Client: The target ends in a glycine, the last of a pair at the tip of its tail. What is this protein, and what do we start with?

Consultant: It is the sulfur carrier subunit of molybdopterin synthase from Saccharibacter, and the binder is a nanobody. All structures and binding effects here are computed, not measured.

Client: These are the sequences, each numbered sequentially with no antibody scheme.

Target: MMRITLEYFAQLRDLAGCTREERDIDAISLGTLYEQVRRDYQFPLERDQLRVAVNDAFASWDEAPHEGDMVVFIPPVTGG

Starting nanobody: QVQLVESGGGLVQAGGSLRLSCAASGRTLLLYVVGWFRQAPGKEREFVAAIDWVWENTYYADSVKGRFTISRDNAKNTVYLQMNSLKPEDTAVYYCAAYRYDRPDSADPSNYDYWGQGTQVTVSS

Predicted complex (target, then binder):
Amino acid sequence: MMRITLEYFAQLRDLAGCTREERDIDAISLGTLYEQVRRDYQFPLERDQLRVAVNDAFASWDEAPHEGDMVVFIPPVTGG
Amino acid sequence: QVQLVESGGGLVQAGGSLRLSCAASGRTLLLYVVGWFRQAPGKEREFVAAIDWVWENTYYADSVKGRFTISRDNAKNTVYLQMNSLKPEDTAVYYCAAYRYDRPDSADPSNYDYWGQGTQVTVSS
Repeated sequence: MMRITLEYFAQLRDLAGCTREERDIDAISLGTLYEQVRRDYQFPLERDQLRVAVNDAFASWDEAPHEGDMVVFIPPVTGG
Repeated sequence: QVQLVESGGGLVQAGGSLRLSCAASGRTLLLYVVGWFRQAPGKEREFVAAIDWVWENTYYADSVKGRFTISRDNAKNTVYLQMNSLKPEDTAVYYCAAYRYDRPDSADPSNYDYWGQGTQVTVSS
């Protein structure tokens, strides 16, 4: 088990009901992690509609996070 | 905590060009929207342009479309505003601002959490 922080933006924050949460997870990929949280909060976006970042750097869905990482799923959002 | 420092302002003749820079420190702008606003004496602060770092979408006020270009340099953690075909009505203090990528309206100054000190741009006729 490792403890990570998830940060949610835009529609994902609204659906999760929080900006940040901590989770204890097994050694899994970011893709598997996203599918778990997608189920938990019924997120409508698939991975190809998002970017993922770990500790302020873009990451691949095949990477696994580590103890203490900040993981962010980044939906498209902005308007002028 | 993000700190923003603008540079590149100055005095220029109408029709001329300036390039403003907004250098960020404290954190990378990766998860931020960065905007430029301007304020002339006696007027309200006005949206100029914005860029979201992640998706690279750009937005411009109608008054500057076709003349100003916003861009970013990841390696320097810096946003640029290239201002061409400058007019006397572009005279203002230009402010760089940023917020984390969590709100949809990049033209609304109330969404911006961090603000620079401003840089004066003066366009003479």

Where do they meet?

Consultant: The nanobody covers a hydrophobic patch formed by the target's F9, F58, V72 and I74, and follows the tail from P75 to G80. Around the edge, the target's E7, R13 and D56 form salt bridges with the nanobody's R100, D102 and R27, respectively. Each mutant is compared with the baseline, the best design so far.

Client: What does V33->R do in CDR1?

Consultant: Predicted affinity increases. The valine has no steady contact, whereas arginine is long enough to brush the target's V77, T78 and G79. Reaching the tail may help, though such light contact is only a partial explanation. R33 joins the baseline.

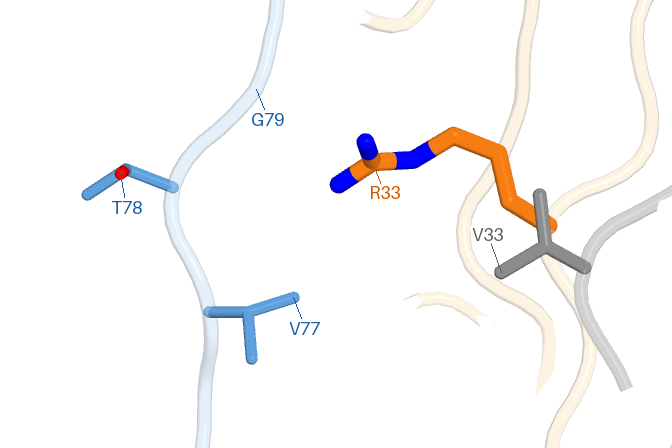
V33->R beside target V77, T78 and G79, with the old side chain gray, the new one orange and target residues blue. The close-ups each come from a single predicted structure, whose polar contacts are dashed; the text follows the consensus of the predictions, so the two can differ.

Client: And L30->N, in the same loop?

Consultant: Predicted affinity holds about level, so the baseline stays. Leucine lies against the target's D56, F58 and I74. Asparagine keeps F58 and hydrogen-bonds to the D56 backbone, while the nanobody's R100 gains a salt bridge to D56. Polar contacts seem to make up for the lost packing.

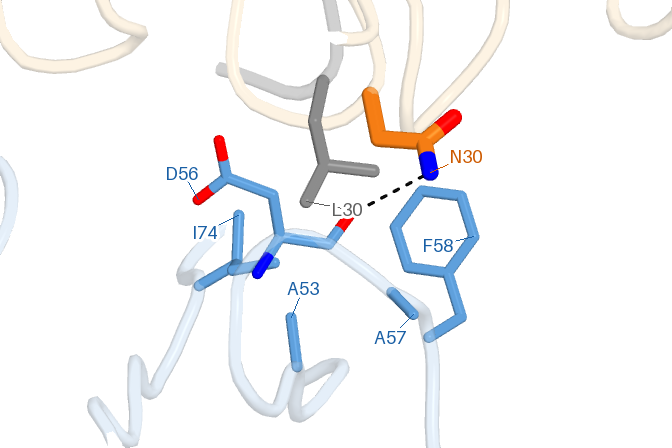
L30->N with target D56, F58 and I74.

Client: What about L31->V + V54->I, in CDR1 and CDR2?

Consultant: That is a predicted loss. Leucine 31 rests on the target's F9, V72 and I74, and the shorter valine misses V72. Isoleucine 54 keeps the valine's partners, target R51, F58 and I74. Poorer coverage of the hydrophobic patch is plausible, but neither replacement is isolated.

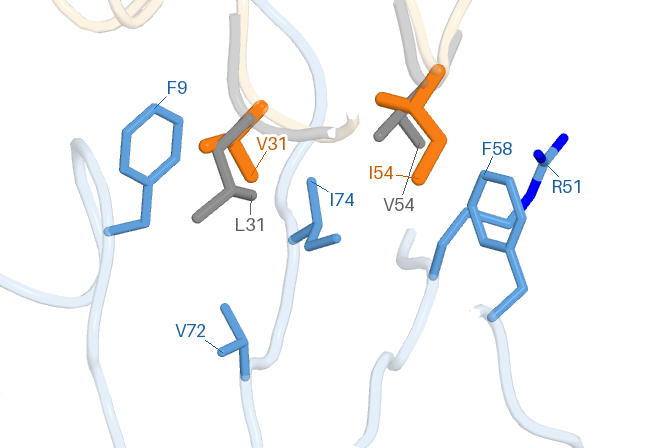
L31->V + V54->I among target F9, R51, F58, V72 and I74.

Client: How does L30->I + Y101->R fare?

Consultant: Predicted affinity decreases. Isoleucine 30 trades the target's I74 for A57. In CDR3, tyrosine 101 packs against target F9 and V77; arginine keeps V77 and bonds to the P75 backbone, but leaves F9. Losing ring-to-ring contact may matter, though either replacement could contribute.

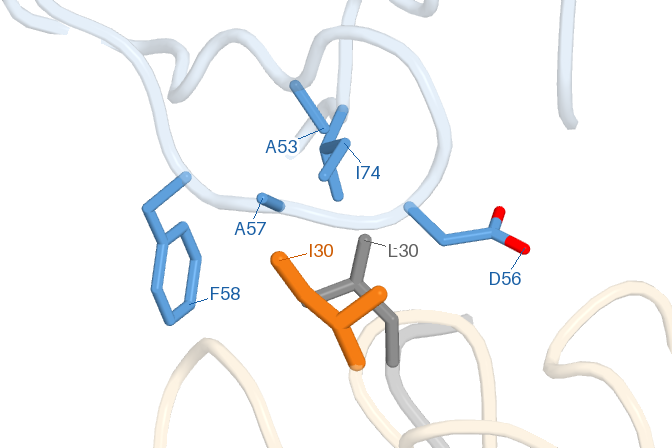
L30->I near target D56, A57, F58 and I74.

Client: What happens with D102->N + D105->L in CDR3?

Consultant: The prediction is a loss, with no reliable pose from which to read new contacts. In the baseline, D102 sits against the target's F9 and A10 and forms a salt bridge with R13, while D105 only grazes G80. Neutral asparagine cannot supply that charge pairing, which is one possible cause.

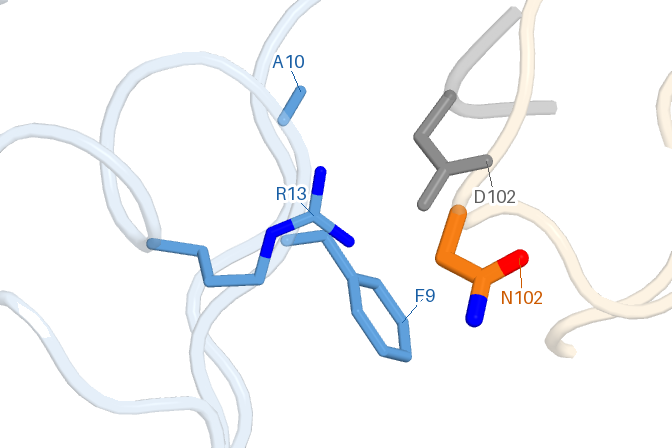
D102->N with target F9, A10 and R13.

Client: And D102->E + D105->L?

Consultant: Predicted affinity falls here too, and the pose is again uncertain. Glutamate keeps the negative charge, so charge at 102 cannot explain both results. The target's R13 may need aspartate's shorter reach, or the leucine at 105, common to both mutants, may be responsible.

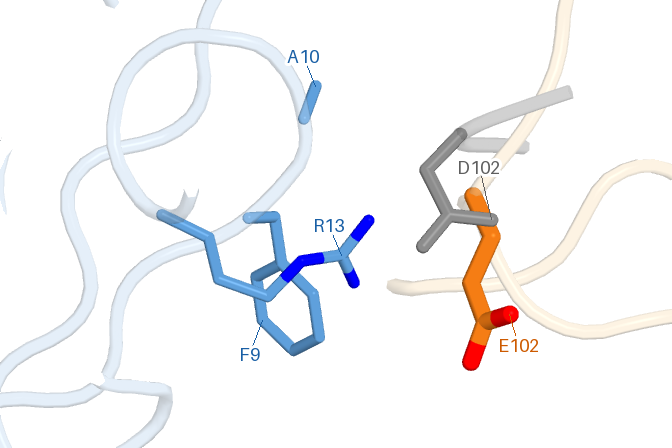
D102->E with target F9, A10 and R13.

Client: What comes of L30->N + W55->F?

Consultant: There is no clear predicted change. Asparagine again bonds to the target's D56 backbone. In CDR2, tryptophan 55 packs against target L50, R51, P75 and P76 and hydrogen-bonds to the P75 backbone. Phenylalanine gives up L50 and that bond, so a smaller ring appears adequate here. The nanobody's L31 also shifts from target F9 and I74 toward A53, D56 and F58.

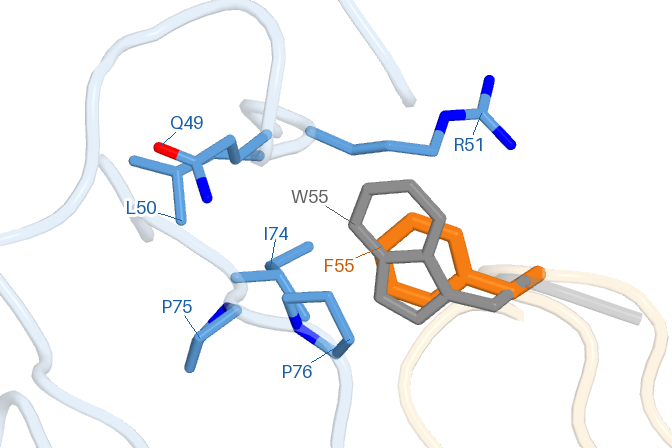
W55->F beside target L50, R51, P75 and P76.

Client: What about P104->L + D105->G in CDR3?

Consultant: Predicted affinity is essentially unchanged. The old and new residues alike only skim the end of the target's tail, within T78 to G80. Its glycines have no side chains to pack against, which may explain the indifference.

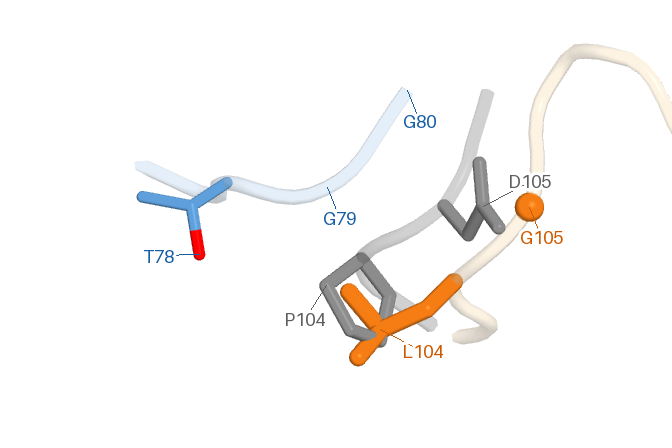
P104->L + D105->G along target T78, G79 and G80.

Client: And W55->Y alone?

Consultant: It comes out about even in predicted affinity and is not kept. Tyrosine retains the target's R51, P75 and P76, loses L50, and bonds to the backbone of I74 instead of P75. The nanobody's L31 loses target F9. One aromatic hydrogen-bond donor seems able to stand in for another.

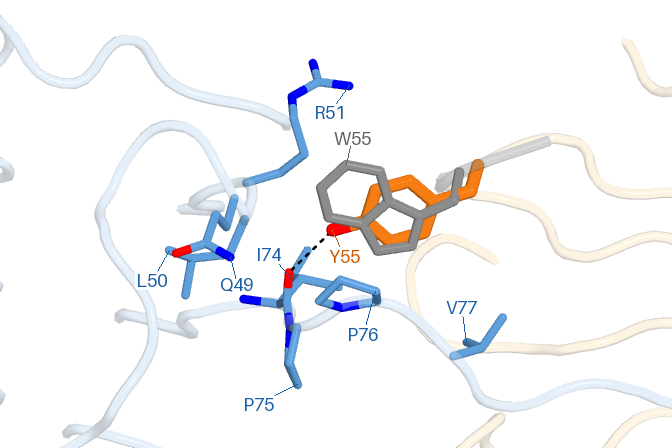
W55->Y with target L50, R51, I74, P75 and P76.

Client: How does R33->V + W55->F compare?

Consultant: It brings a predicted loss. Valine gives up arginine's light contact with the target's tail. Phenylalanine loses target L50 and the P75 bond but adds packing on I74. Since R33 helps on its own and F55 is tolerated alongside N30, the reversal at 33 is the likelier cause.

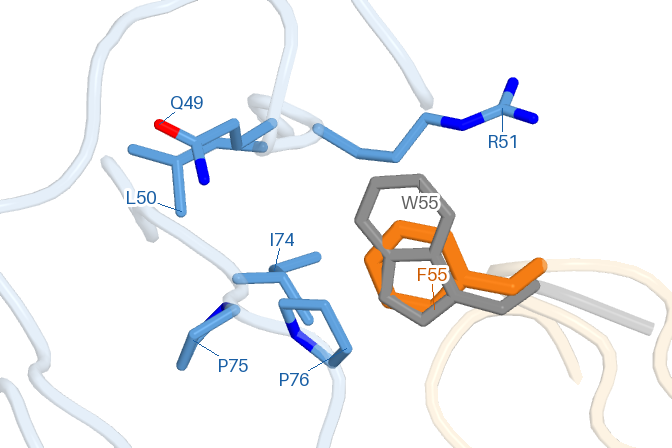
W55->F near target L50, R51, I74, P75 and P76.

Client: What does D105->T + A107->V do in CDR3?

Consultant: Predicted affinity stays about the same. Threonine grazes the target's G80 as aspartate does, and valine just reaches it where alanine has no steady contact. The nanobody's negative charge at 105 looks dispensable.

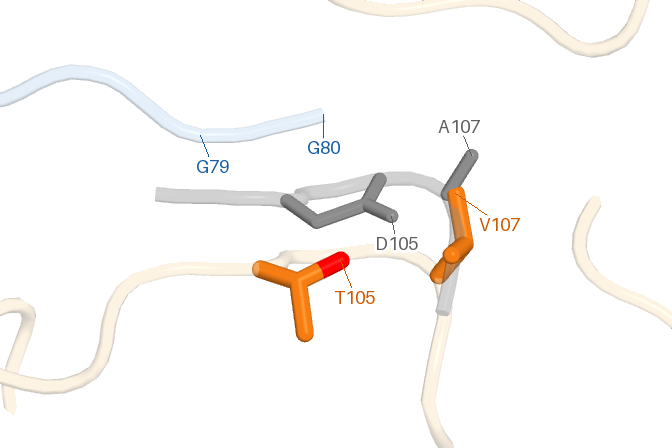
D105->T + A107->V near target G79 and G80.

Client: And R33->L + D102->R?

Consultant: Predicted affinity drops. Leucine 33 loses touch with the target's tail. Arginine 102 exchanges the salt bridge to target R13 for one to E7, packs against F9 and T19, and bonds to the R13 backbone. However, both it and the nanobody's R100 now lie near the target's R20. Repulsion and the lost tail contact could each contribute.

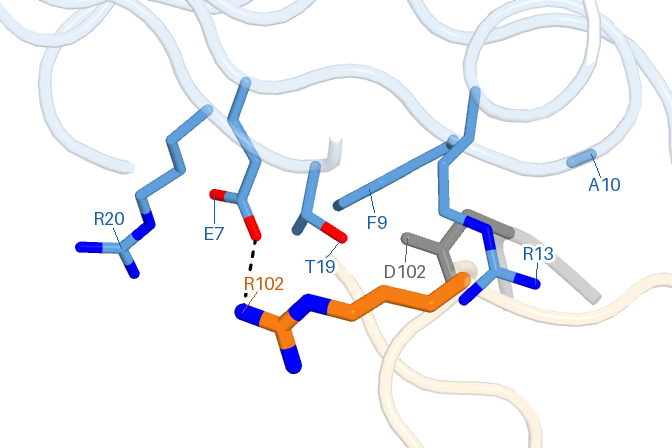
D102->R among target E7, F9, R13, T19 and R20, with the old binder laid onto the new pose.

Client: What about L31->W + Y101->V?

Consultant: The result is a predicted loss. Tryptophan 31 keeps the target's V72 and I74, and valine 101 keeps V77, but both lose F9. Uncovering that hydrophobic ring is a likely cost, though the replacements cannot be judged separately.

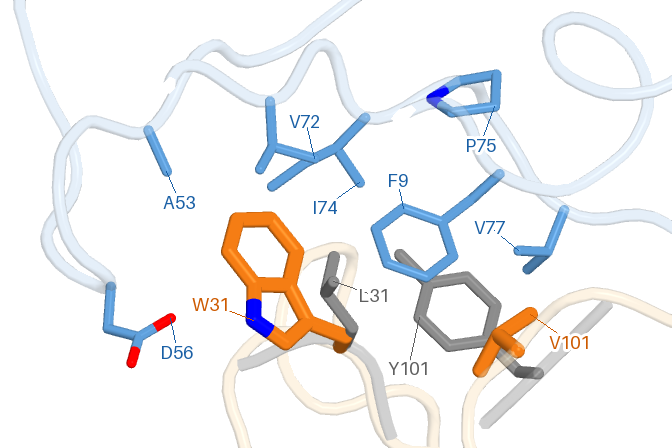
L31->W + Y101->V around target F9, V72, I74 and V77.

Client: What follows from W55->F + R100->D?

Consultant: Predicted affinity decreases, and no dependable pose emerges. In the baseline, R100 of CDR3 lies against the target's F9 and pairs with E7. Aspartate would present a negative charge to that glutamate. With F55 tolerated in another mutant, I suspect the charge reversal more.

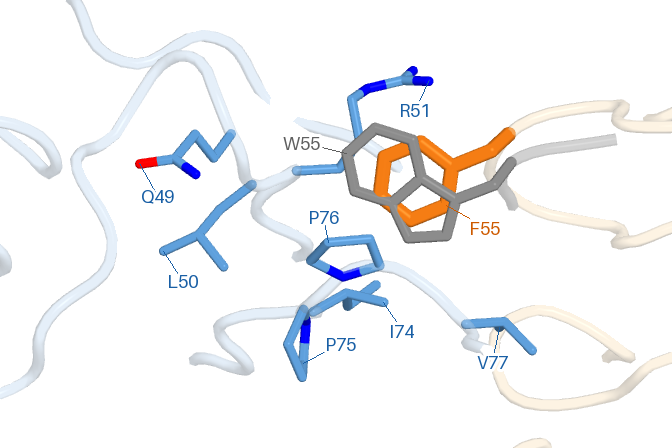
W55->F with target L50, R51, P75 and P76.

Client: And L30->G?

Consultant: This is a predicted loss, with the pose left uncertain. Glycine removes the side chain that meets the target's D56, F58 and I74, and may loosen CDR1. Given that asparagine is tolerated, the position seems to need a side chain, though not necessarily a hydrophobic one.

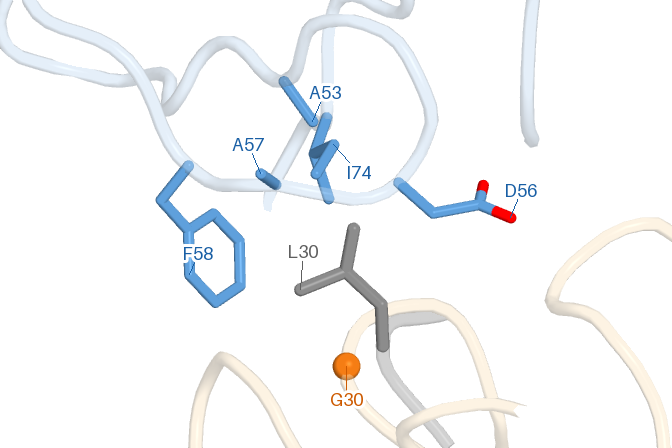
L30->G beside target D56, F58 and I74.

Client: What about L30->N + R103->Y?

Consultant: That gives a predicted gain, and both replacements enter the baseline. Asparagine makes its familiar bond to the target's D56 backbone. In CDR3, arginine 103 has no steady contact, but tyrosine packs against target A10 and D14 and hydrogen-bonds to D14 and the Q11 backbone. Since N30 alone is neutral, the tyrosine's hold on this helix probably supplies the gain.

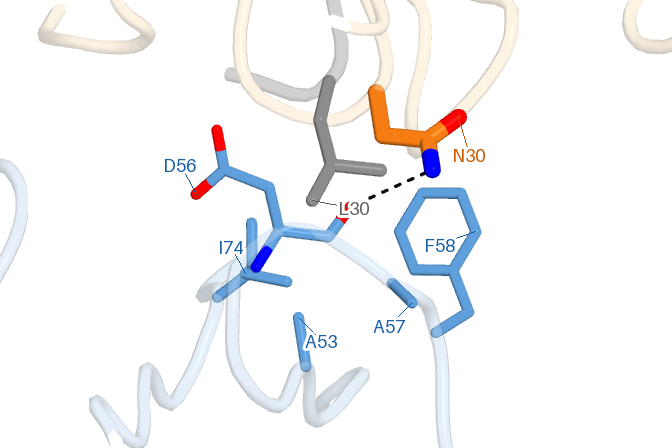
L30->N with target D56, F58 and I74.

Client: How does W53->L + W55->Y fare in CDR2?

Consultant: Predicted affinity increases greatly, and both are carried forward. Tyrosine 55 gives up the target's L50 and the P75 bond, but bonds to the backbones of R51 and I74 and adds packing on I74. The nanobody's L31 gains target F58, which position 53 only brushes as either residue. Y55 alone is neutral on the earlier baseline, so the smaller L53 may let the loop settle, but the contacts do not establish that.

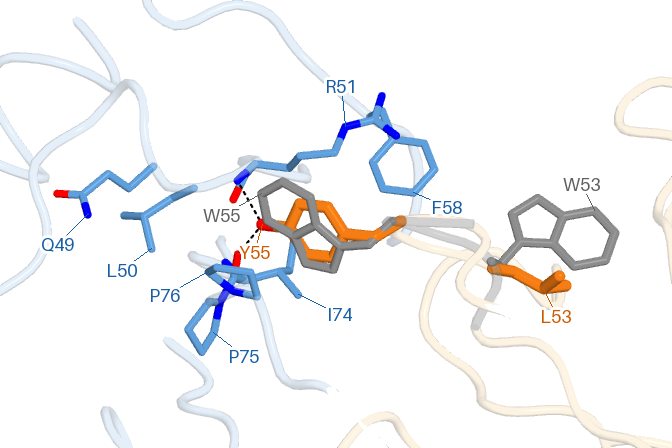
W53->L + W55->Y with target R51, F58, I74, P75 and P76.

Client: What does Y103->R do?

Consultant: Predicted affinity declines. Arginine merely grazes the target's V77, giving up tyrosine's packing on A10 and Q11 and its bonds to Q11 and D14. New bonds from the nanobody's R33 to the tail backbone apparently do not compensate. This single replacement supports crediting Y103 with the earlier gain.

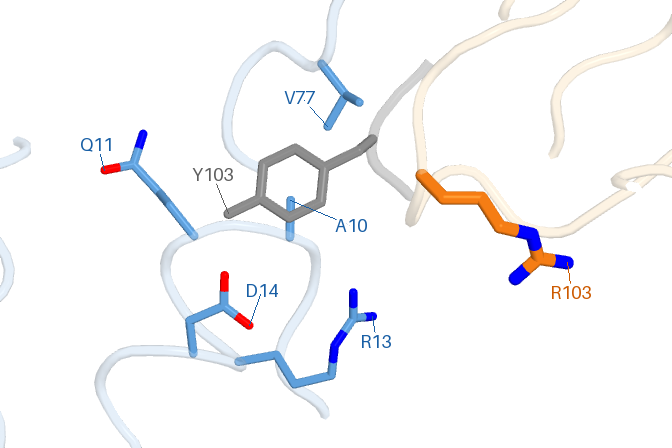
Y103->R near target A10, Q11, D14 and V77.

Client: And V54->S in CDR2?

Consultant: The predicted loss is large. Serine keeps the backbone hydrogen bond to the target's R51, but loses valine's packing against R51, F58 and I74. The nanobody's L31 also loses F58, and its P104 loses V77 and G79. Hydrogen bonds appear elsewhere, yet they seem a poor substitute for filling this hydrophobic spot.

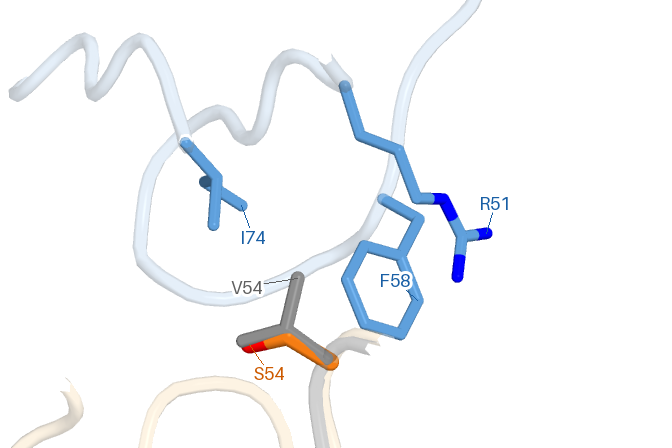
V54->S beside target R51, F58 and I74.

Client: Which design is best overall?

Consultant: The one carrying L30->N + V33->R + W53->L + W55->Y + R103->Y. Its predicted affinity is far above that of the start, and its interface is modelled with confidence.

Final nanobody: QVQLVESGGGLVQAGGSLRLSCAASGRTLNLYRVGWFRQAPGKEREFVAAIDLVYENTYYADSVKGRFTISRDNAKNTVYLQMNSLKPEDTAVYYCAAYRYDYPDSADPSNYDYWGQGTQVTVSS

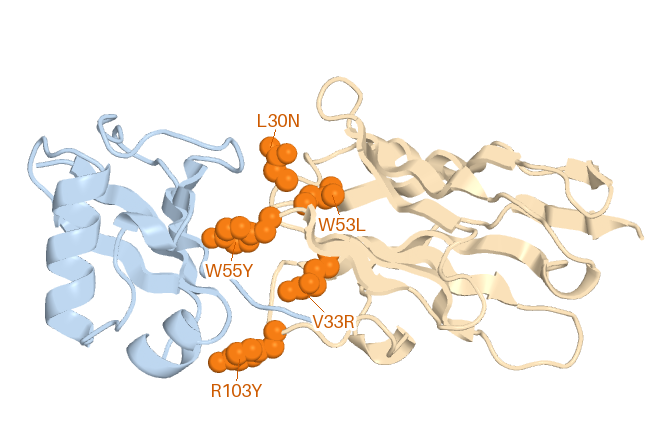
The final complex, with the target pale blue, the binder pale orange and side chains that differ from the start as orange spheres.

Client: So what does this target want from a binder?

Consultant: The predictions favor a covered hydrophobic patch with well-placed polar contacts around it. The clearest preferences in the nanobody are valine at 54 against target F58 and I74, tyrosine at 103 against the Q11 and D14 helix, and arginine at 33 toward the tail. Position 55 accepts several aromatic rings, with tyrosine doing best when paired with leucine at 53. Position 30 takes leucine or asparagine.

Evidence from combined replacements also favors keeping the nanobody's L31 and Y101 over target F9, its R100 opposite E7 and its D102 opposite R13. Positions 104, 105 and 107 seem more forgiving, although leucine at 105 remains suspect.

The predictions argue against serine at 54 and glycine at 30 and, less directly, against uncovering the target's F9, placing an acid opposite its E7, or crowding positive charge near its R20.